# Fitting a helical minibinder to a GNAT acetyltransferase

A tyrosine in a loop marks this binding site, with glycine and proline nearby in the same loop and a helix following it. The target is a GNAT-family acetyltransferase from Acidobacterium capsulatum, possibly a single domain of it, and the binder is a 92-residue miniprotein. All structures here, and all judgments of whether an edit helps, harms or preserves binding, are computed rather than measured.

Target sequence: MWTLREATSADYNGFYHLDQQCFPPGIAYSRADFRAFLSQPHSIALLAEGATGALLGFILAGQRRRGELHYGYVVTIDVAESARRQGVGRALLFAVEKHLREEGLASIRLEVAVDNLAAQQFYEREQYRPIGRIPRYYMDKIDALVLEKSLL

Starting binder: DLFLDALAEDLLEAFRSDPEKAEFIKYRMLRLFRHYLSMNGADTPEARKRFEEILRKYLSMAPKSEEEREEVAREAIEEIRRLIEEAFAAAR

Modelled complex:
Amino acid sequence: MWTLREATSADYNGFYHLDQQCFPPGIAYSRADFRAFLSQPHSIALLAEGATGALLGFILAGQRRRGELHYGYVVTIDVAESARRQGVGRALLFAVEKHLREEGLASIRLEVAVDNLAAQQFYEREQYRPIGRIPRYYMDKIDALVLEKSLL
Amino acid sequence: DLFLDALAEDLLEAFRSDPEKAEFIKYRMLRLFRHYLSMNGADTPEARKRFEEILRKYLSMAPKSEEEREEVAREAIEEIRRLIEEAFAAAR
Repeated sequence: MWTLREATSADYNGFYHLDQQCFPPGIAYSRADFRAFLSQPHSIALLAEGATGALLGFILAGQRRRGELHYGYVVTIDVAESARRQGVGRALLFAVEKHLREEGLASIRLEVAVDNLAAQQFYEREQYRPIGRIPRYYMDKIDALVLEKSLL
Repeated sequence: DLFLDALAEDLLEAFRSDPEKAEFIKYRMLRLFRHYLSMNGADTPEARKRFEEILRKYLSMAPKSEEEREEVAREAIEEIRRLIEEAFAAAR
């Protein structure tokens, strides 16, 4: 059985290692990138921890603005291969959505690679819908879909 | 500022890397920059284009000693800091 908790700086190295397992070198973030993201105002970092303290997954999120729009944003959500299909990703996402809704945000957005069909199916089931596309976003080769969900 | 520190570390890693790896790091830096500007409401196509131009300029210098790499990185970060300040001012 696993539980959710807020991350502390002691967890950041684990996030880096899991991210390296989940994403190829041109997409995965550096240790310094994680420190920078997690130092920002309104950053949200939650993790799923197994009974033995094993890191099963995490989510990094925060807030963004574009003109008059103010929305939540998922930086990344990573689930260890050994912990997949146990509802870890859904639980992490739901907890962030709840937090952002409680802070008064009306929507949440994220990007996903066009060739990451499993992630796209996951977000579709969670009521995310495409609203745009960013050409060659990953490694100057792979487009990103921009997905959005209403929090109202 | 931890964002500027992260960009400086990325530049130093890119300077130490072969061209293919340096290109991957550049695209990671572009994504990091977009995130930072978006957090502050300052993400525009113009700011992104100028950032990419700055990265091309400094990566093309290909400094070879660690002392040169550190100096080139400091110069690049100062130019990026000014770009960010201009972008934040324009977003107000």

The tyrosine is the target's Tyr29. The binder's second helix lies across it, reaching the target loops around Gly26 and Met139 and the strand carrying Arg64 and Arg65. The binder's first helix meets the target helix bearing Ala32, Arg35 and Ala36. Each candidate is an edit of the incumbent, the best binder so far, and is compared with it.

## 1. p.Gly41Met

The edit p.Gly41Met is predicted to be deleterious. Gly41, in a binder loop, only grazes the target's Arg65, whereas methionine rests against it. The target's Arg66 gains a salt bridge with the binder's Asp43 but also ends up near the binder's Arg34 and Arg48. Repulsion between these arginines, or the loss of glycine's backbone freedom, may outweigh the added packing.

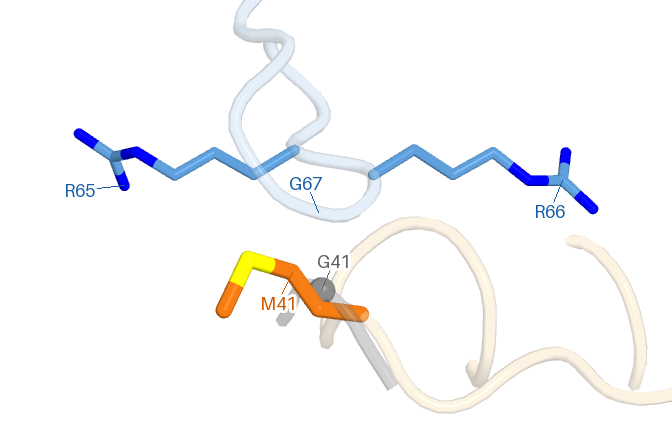
The p.Gly41Met site, with the old residue in gray, the new side chain in orange, and target Arg65, Arg66 and Gly67 in blue. Dashes in these pictures mark polar contacts in a single prediction; the discussion ignores those that don't recur across predictions.

## 2. p.Glu9Lys

The calculation disfavors p.Glu9Lys. On the binder's first helix, Glu9 touches the target's Ala32 and forms a salt bridge with its Arg35. Lysine keeps neither contact and puts a positive charge beside that arginine, probably turning attraction into repulsion.

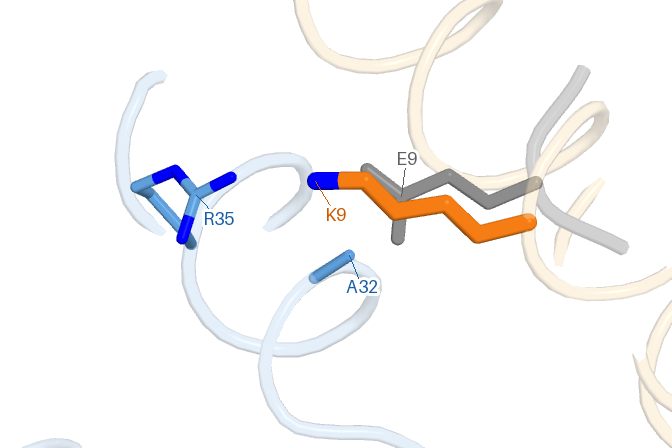
The p.Glu9Lys edit beside target Ala32 and Arg35.

## 3. p.His35Asn

With p.His35Asn, the candidate comes out behind in the prediction. His35, on the binder's second helix, hydrogen-bonds to the target's Tyr29 and Arg64 while lying against its Phe37 and Tyr73. Asparagine preserves the hydrogen bonds but loses the aromatic neighbors, suggesting that polar contacts alone do not satisfy this position.

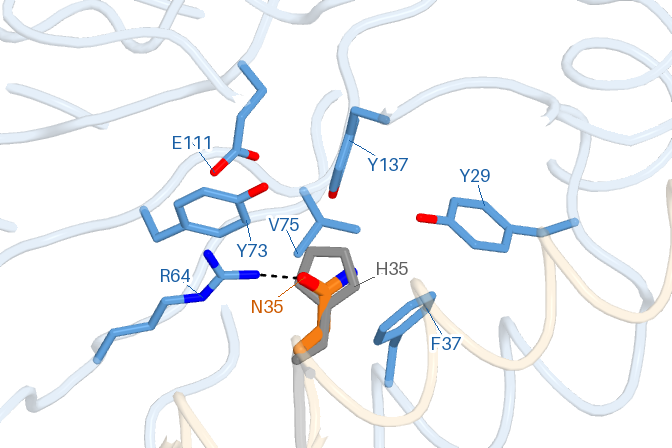
The p.His35Asn edit among target Tyr29, Phe37, Arg64 and Tyr73.

## 4. p.Phe24Asn

The edit p.Phe24Asn is predicted to be beneficial, and this candidate becomes the incumbent. Phe24, early in the binder's second helix, contacts the target's Gly26 and Met139. Asparagine leaves Met139 and settles against the target's Pro25 and Gly26. A compact polar side chain plausibly suits a loop where glycine leaves the backbone accessible.

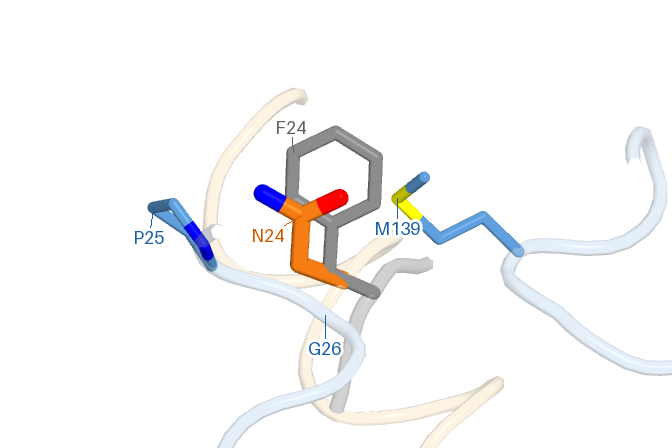
The p.Phe24Asn edit with target Pro25, Gly26 and Met139.

## 5. p.Asn24Gly

Removing that side chain with p.Asn24Gly is disfavored by the calculation, so Asn24 stays. Glycine gives up the packing against the target's Pro25 and Gly26 and only brushes Gly26 and Ile27. The binder's Arg31 also loses hydrogen bonds to the target's Tyr29 and Gly26 backbone. Some side chain seems necessary to seat this loop.

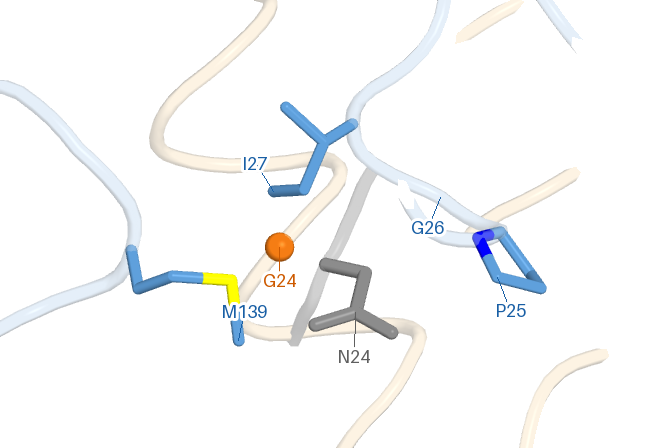
The p.Asn24Gly edit near target Pro25, Gly26 and Ile27.

## 6. p.Leu2Ile

The edit p.Leu2Ile is predicted to be strongly deleterious. At the start of the binder's first helix, either isomer touches the target's Ala36 and Ser39, but the binder's neighboring Phe3 now loses the target's Ala36, Phe37 and Gln40. Isoleucine branches close to the backbone and may fit the helix poorly, although the contacts at position 2 do not explain so large a penalty.

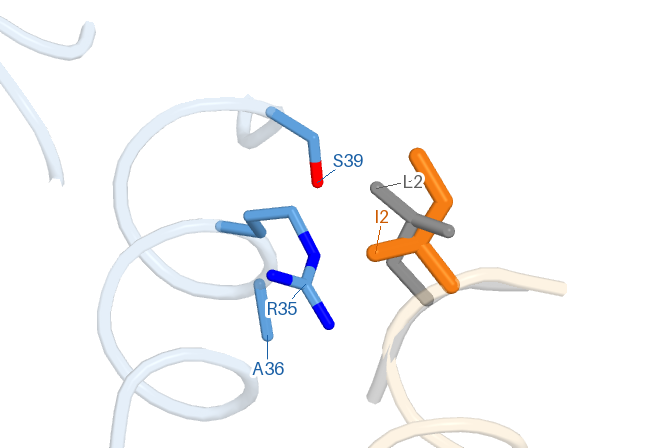
The p.Leu2Ile edit opposite target Arg35, Ala36 and Ser39.

## 7. p.Leu2Trp

The p.Leu2Trp candidate comes out behind in the prediction. Tryptophan retains leucine's contacts with the target's Ala36 and Ser39 and extends to its Arg35, while the binder's Phe3 again disengages. The bulky indole may be awkward to accommodate, even though it reaches more of the target.

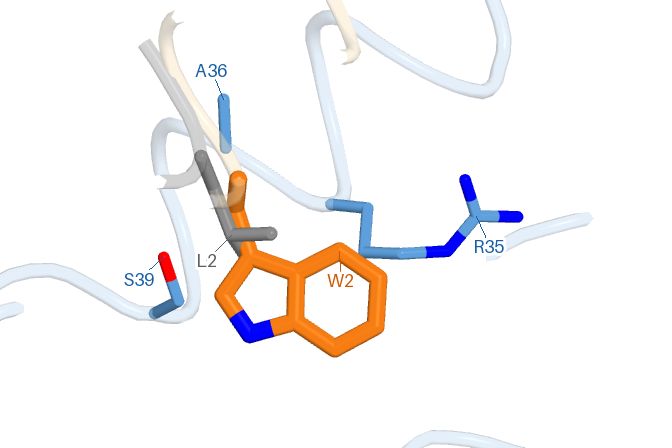
The p.Leu2Trp edit with target Arg35, Ala36 and Ser39.

## 8. p.Leu2Phe

The edit p.Leu2Phe is predicted to be neutral, and the incumbent keeps Leu2. Like tryptophan, phenylalanine adds the target's Arg35 to the Ala36 and Ser39 contacts, and the binder's Phe3 loses its packing. Since that loss accompanies outcomes ranging from neutral to strongly deleterious, it cannot by itself explain them.

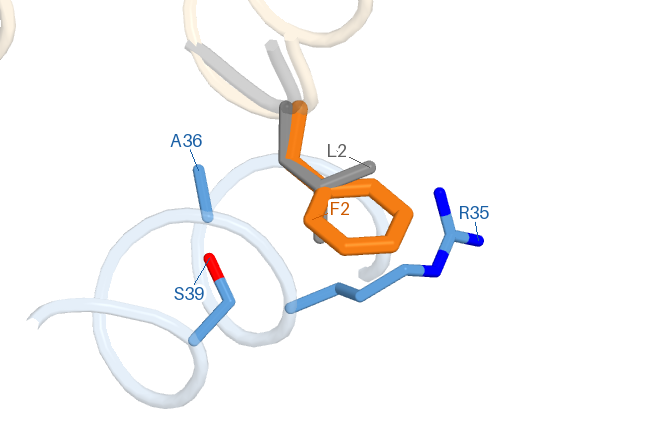
The p.Leu2Phe edit alongside target Arg35, Ala36 and Ser39.

## 9. p.His35Met

The calculation strongly disfavors p.His35Met. Methionine keeps contact with the target's Phe37 and Tyr73 and reaches its Val75, but forfeits the hydrogen bonds to Tyr29 and Arg64. The binder's Phe3 also comes away from the target. Asparagine offers the hydrogen bonding and methionine the packing, so histidine is probably preferred because its ring supplies both.

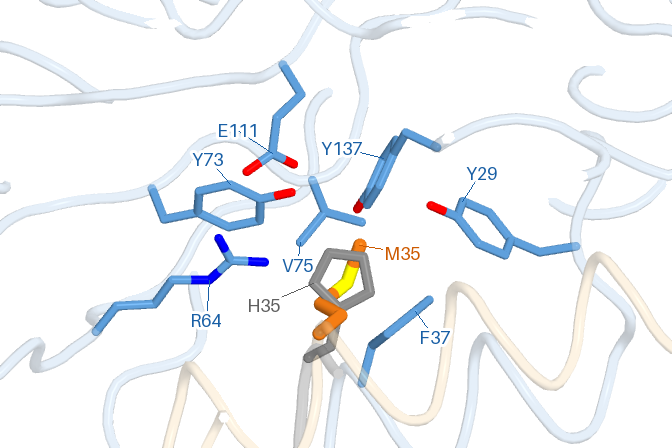
The p.His35Met edit among target Tyr29, Phe37, Arg64, Tyr73 and Val75.

## 10. p.Ala6Arg

With p.Ala6Arg, the candidate falls far behind in the prediction. Ala6, on the binder's first helix, sits against the target's Ala32. The arginine variant cannot be placed reliably on the target, so its contacts are unknown. One reasonable inference is that the helices approach too closely here for a long, charged side chain.

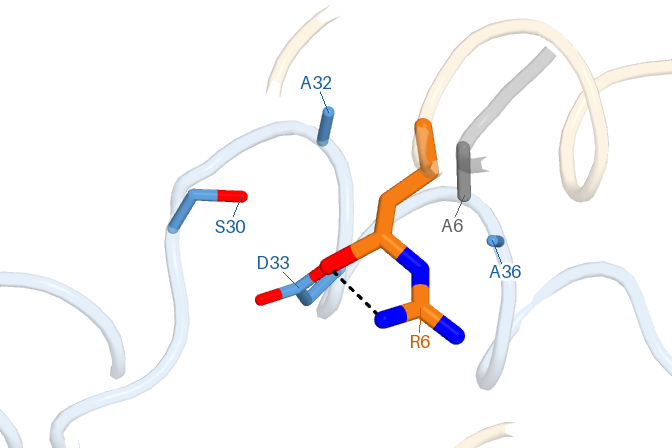
The p.Ala6Arg edit with target Ser30, Ala32, Asp33 and Ala36.

## 11. p.Ser38Gly

The edit p.Ser38Gly is favored by the calculation and joins Asn24 in the incumbent. Ser38, late in the binder's second helix, hydrogen-bonds to the target's Arg64 and pairs backbone to backbone with its Arg65. Glycine keeps only the backbone bond.

Elsewhere, the binder's Asn24 and Arg28 gain hydrogen bonds to the target backbone at Pro25 and Ala28, respectively, while its Glu9 loses the salt bridge. Glycine usually costs helix stability, but here it may let the binder settle more comfortably against the strand.

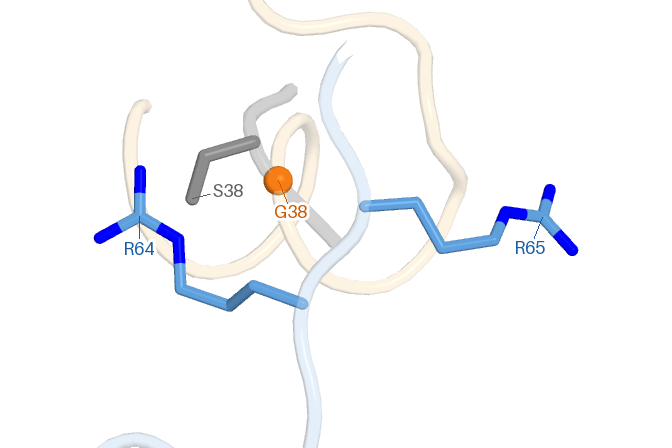
The p.Ser38Gly edit beside target Arg64 and Arg65.

## 12. p.Leu32Ser

A strongly deleterious effect is predicted for p.Leu32Ser. Leu32, midway along the binder's second helix, leans on the target's Phe37 in the incumbent. Serine instead hydrogen-bonds to the target's Asp33, and the binder's Arg34 loses a salt bridge with the target's Glu111. The new polar bond apparently cannot replace hydrophobic cover at the middle of the interface.

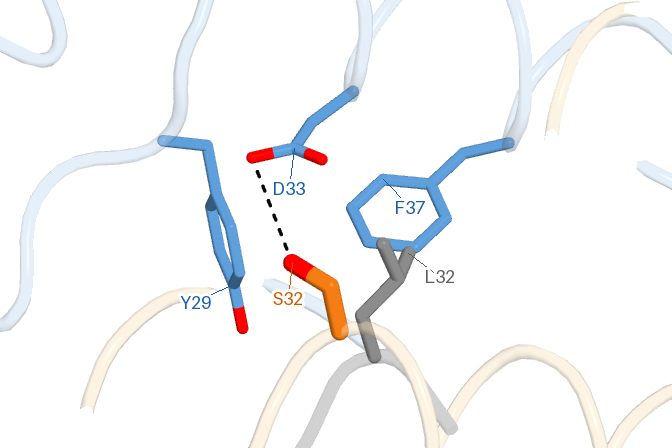
The p.Leu32Ser edit near target Tyr29, Asp33 and Phe37.

## 13. p.Arg28Thr

The p.Arg28Thr candidate comes out ahead in the prediction and becomes the incumbent, retaining Asn24 and Gly38. On the binder's second helix, Arg28 lies against the target's Tyr29, bonds to its Ala28 backbone and forms a salt bridge with its Asp33. Threonine gives up the salt bridge, keeps the other contacts and adds a hydrogen bond to the target's Gly26 backbone.

A short hydroxyl-bearing residue may match this loop with less loss of motion than arginine. The binder's Glu9 also regains its salt bridge with the target's Arg35, which could contribute.

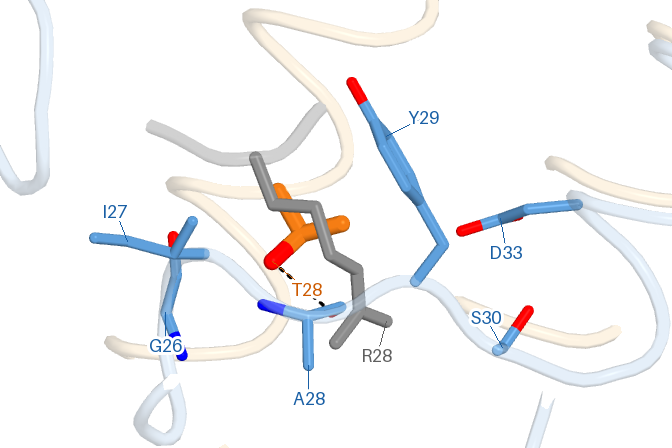
The p.Arg28Thr edit with target Gly26, Ala28, Tyr29 and Asp33.

## 14. p.Gly38Phe

The edit p.Gly38Phe is heavily disfavored by the calculation. Phenylalanine reaches the target's Tyr71, and its backbone bonds to the target's Arg64, but glycine's backbone pairing with Arg65 disappears. Serine and glycine both allow that pairing, so the large ring probably pushes the helix out of register with the strand.

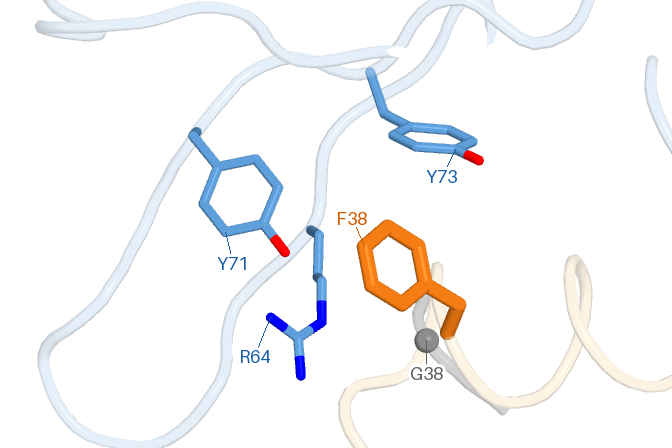
The p.Gly38Phe edit beside target Arg64, Tyr71 and Tyr73.

## 15. p.Asp10Ser

The prediction puts p.Asp10Ser behind the incumbent. Asp10, on the binder's first helix, hydrogen-bonds to the target's Ser30 despite lying near its negatively charged Asp33. Serine removes the like-charge pairing but scarcely reaches either residue. The hydrogen bond seems to be worth more than the repulsion costs.

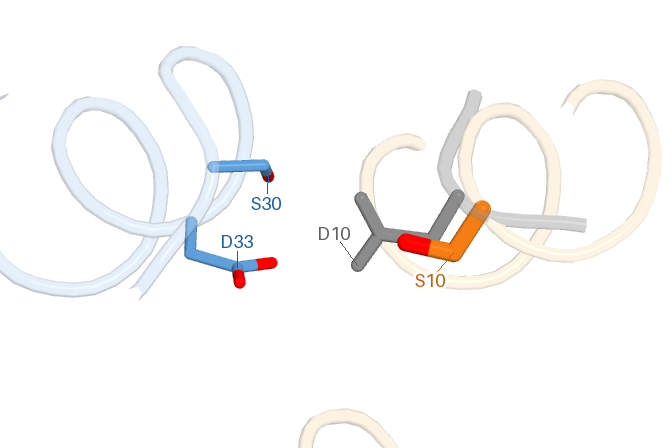
The p.Asp10Ser edit facing target Ser30 and Asp33.

## 16. p.Arg16Ser

The edit p.Arg16Ser comes out level in the prediction and is not carried forward. Neither arginine nor serine makes a persistent target contact from this part of the binder's first helix, which likely explains the indifference.

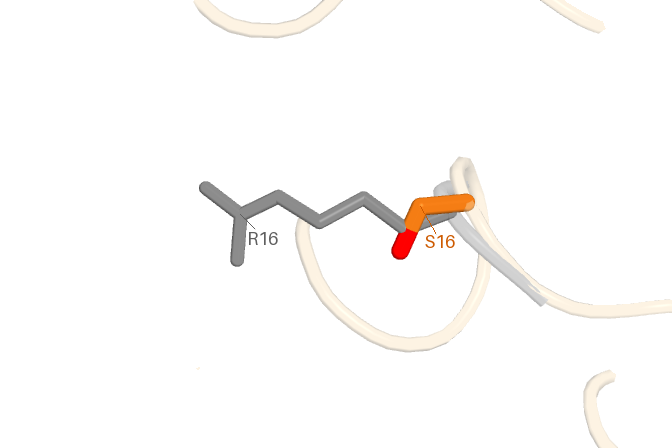
The p.Arg16Ser edit, with no target residue near enough to draw.

## 17. p.Leu2Glu

A neutral effect is predicted for p.Leu2Glu, so leucine remains. Glutamate keeps contact with the target's Ser39 but lets go of its Ala36, while the binder's Arg31 gains a hydrogen bond to the target's Gly26 backbone. Position 2 apparently need not be hydrophobic.

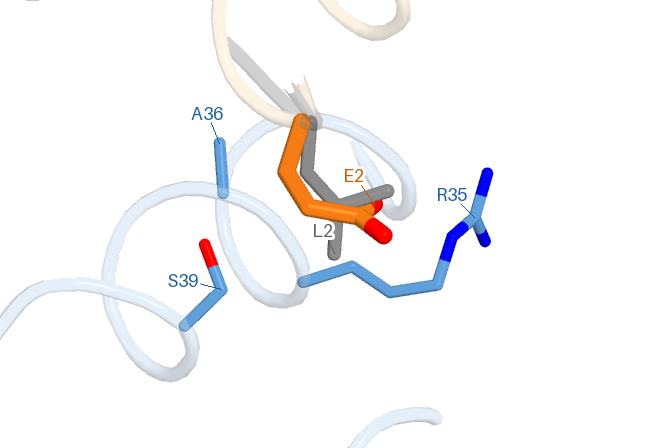
The p.Leu2Glu edit near target Arg35, Ala36 and Ser39.

## 18. p.Met39Val

The calculation neither favors nor disfavors p.Met39Val, and the incumbent stands. At the end of the binder's second helix, Met39 rests on the target's Phe37 and Gln40, whereas valine touches its Pro41. Contacts also shift around the binder's Phe3, Thr28 and Arg31, and the gains and losses may roughly cancel.

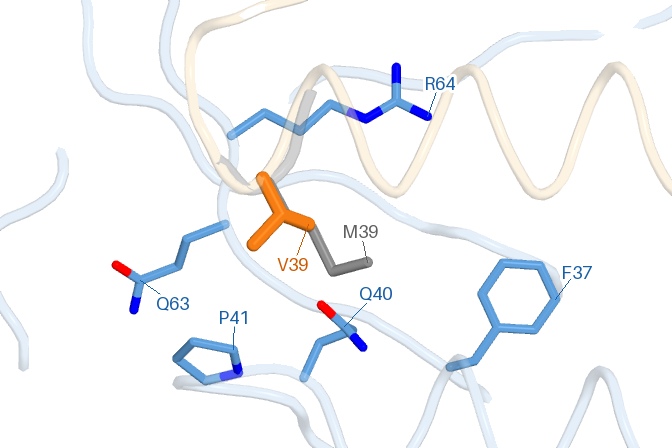
The p.Met39Val edit with target Phe37, Gln40 and Pro41.

## The resulting design

The best design overall carries p.Phe24Asn + p.Arg28Thr + p.Ser38Gly. It comes out far ahead of the starting binder in the prediction, and its interface is modelled with confidence.

Final binder: DLFLDALAEDLLEAFRSDPEKAENIKYTMLRLFRHYLGMNGADTPEARKRFEEILRKYLSMAPKSEEEREEVAREAIEEIRRLIEEAFAAAR

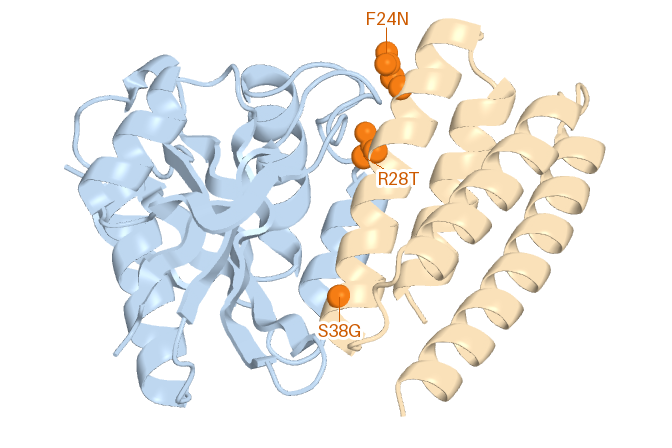
The final complex, with the target in pale blue, the binder in pale orange and the side chains that differ from the start as orange spheres.

## What this target wants from a binder

The predictions favor compact polar side chains facing the target loop from Pro25 to Tyr29, namely asparagine at binder position 24 and threonine at 28. Further along the second helix, they favor hydrophobic leucine at 32, histidine at 35 for combined packing and hydrogen bonding, and glycine at 38, where the backbone pairs with the target's Arg65. The binder's Tyr27, Arg31 and Arg34 also line the modelled interface, but no edit tests them.

On the first helix, the calculation prefers small alanine at 6, an acid at 9 opposite the target's Arg35, and aspartate at 10 to reach its Ser30. It tolerates phenylalanine or glutamate at 2, serine at 16 and valine at 39, without gain.

The predictions argue against bulk at 6 or 38, positive charge at 9, glycine at 24, serine at 10 or 32, isoleucine or tryptophan at 2, methionine at 41, and replacements at 35 that do only part of histidine's job. They seem to reward a close fit to the target's backbone more reliably than extra side-chain contact.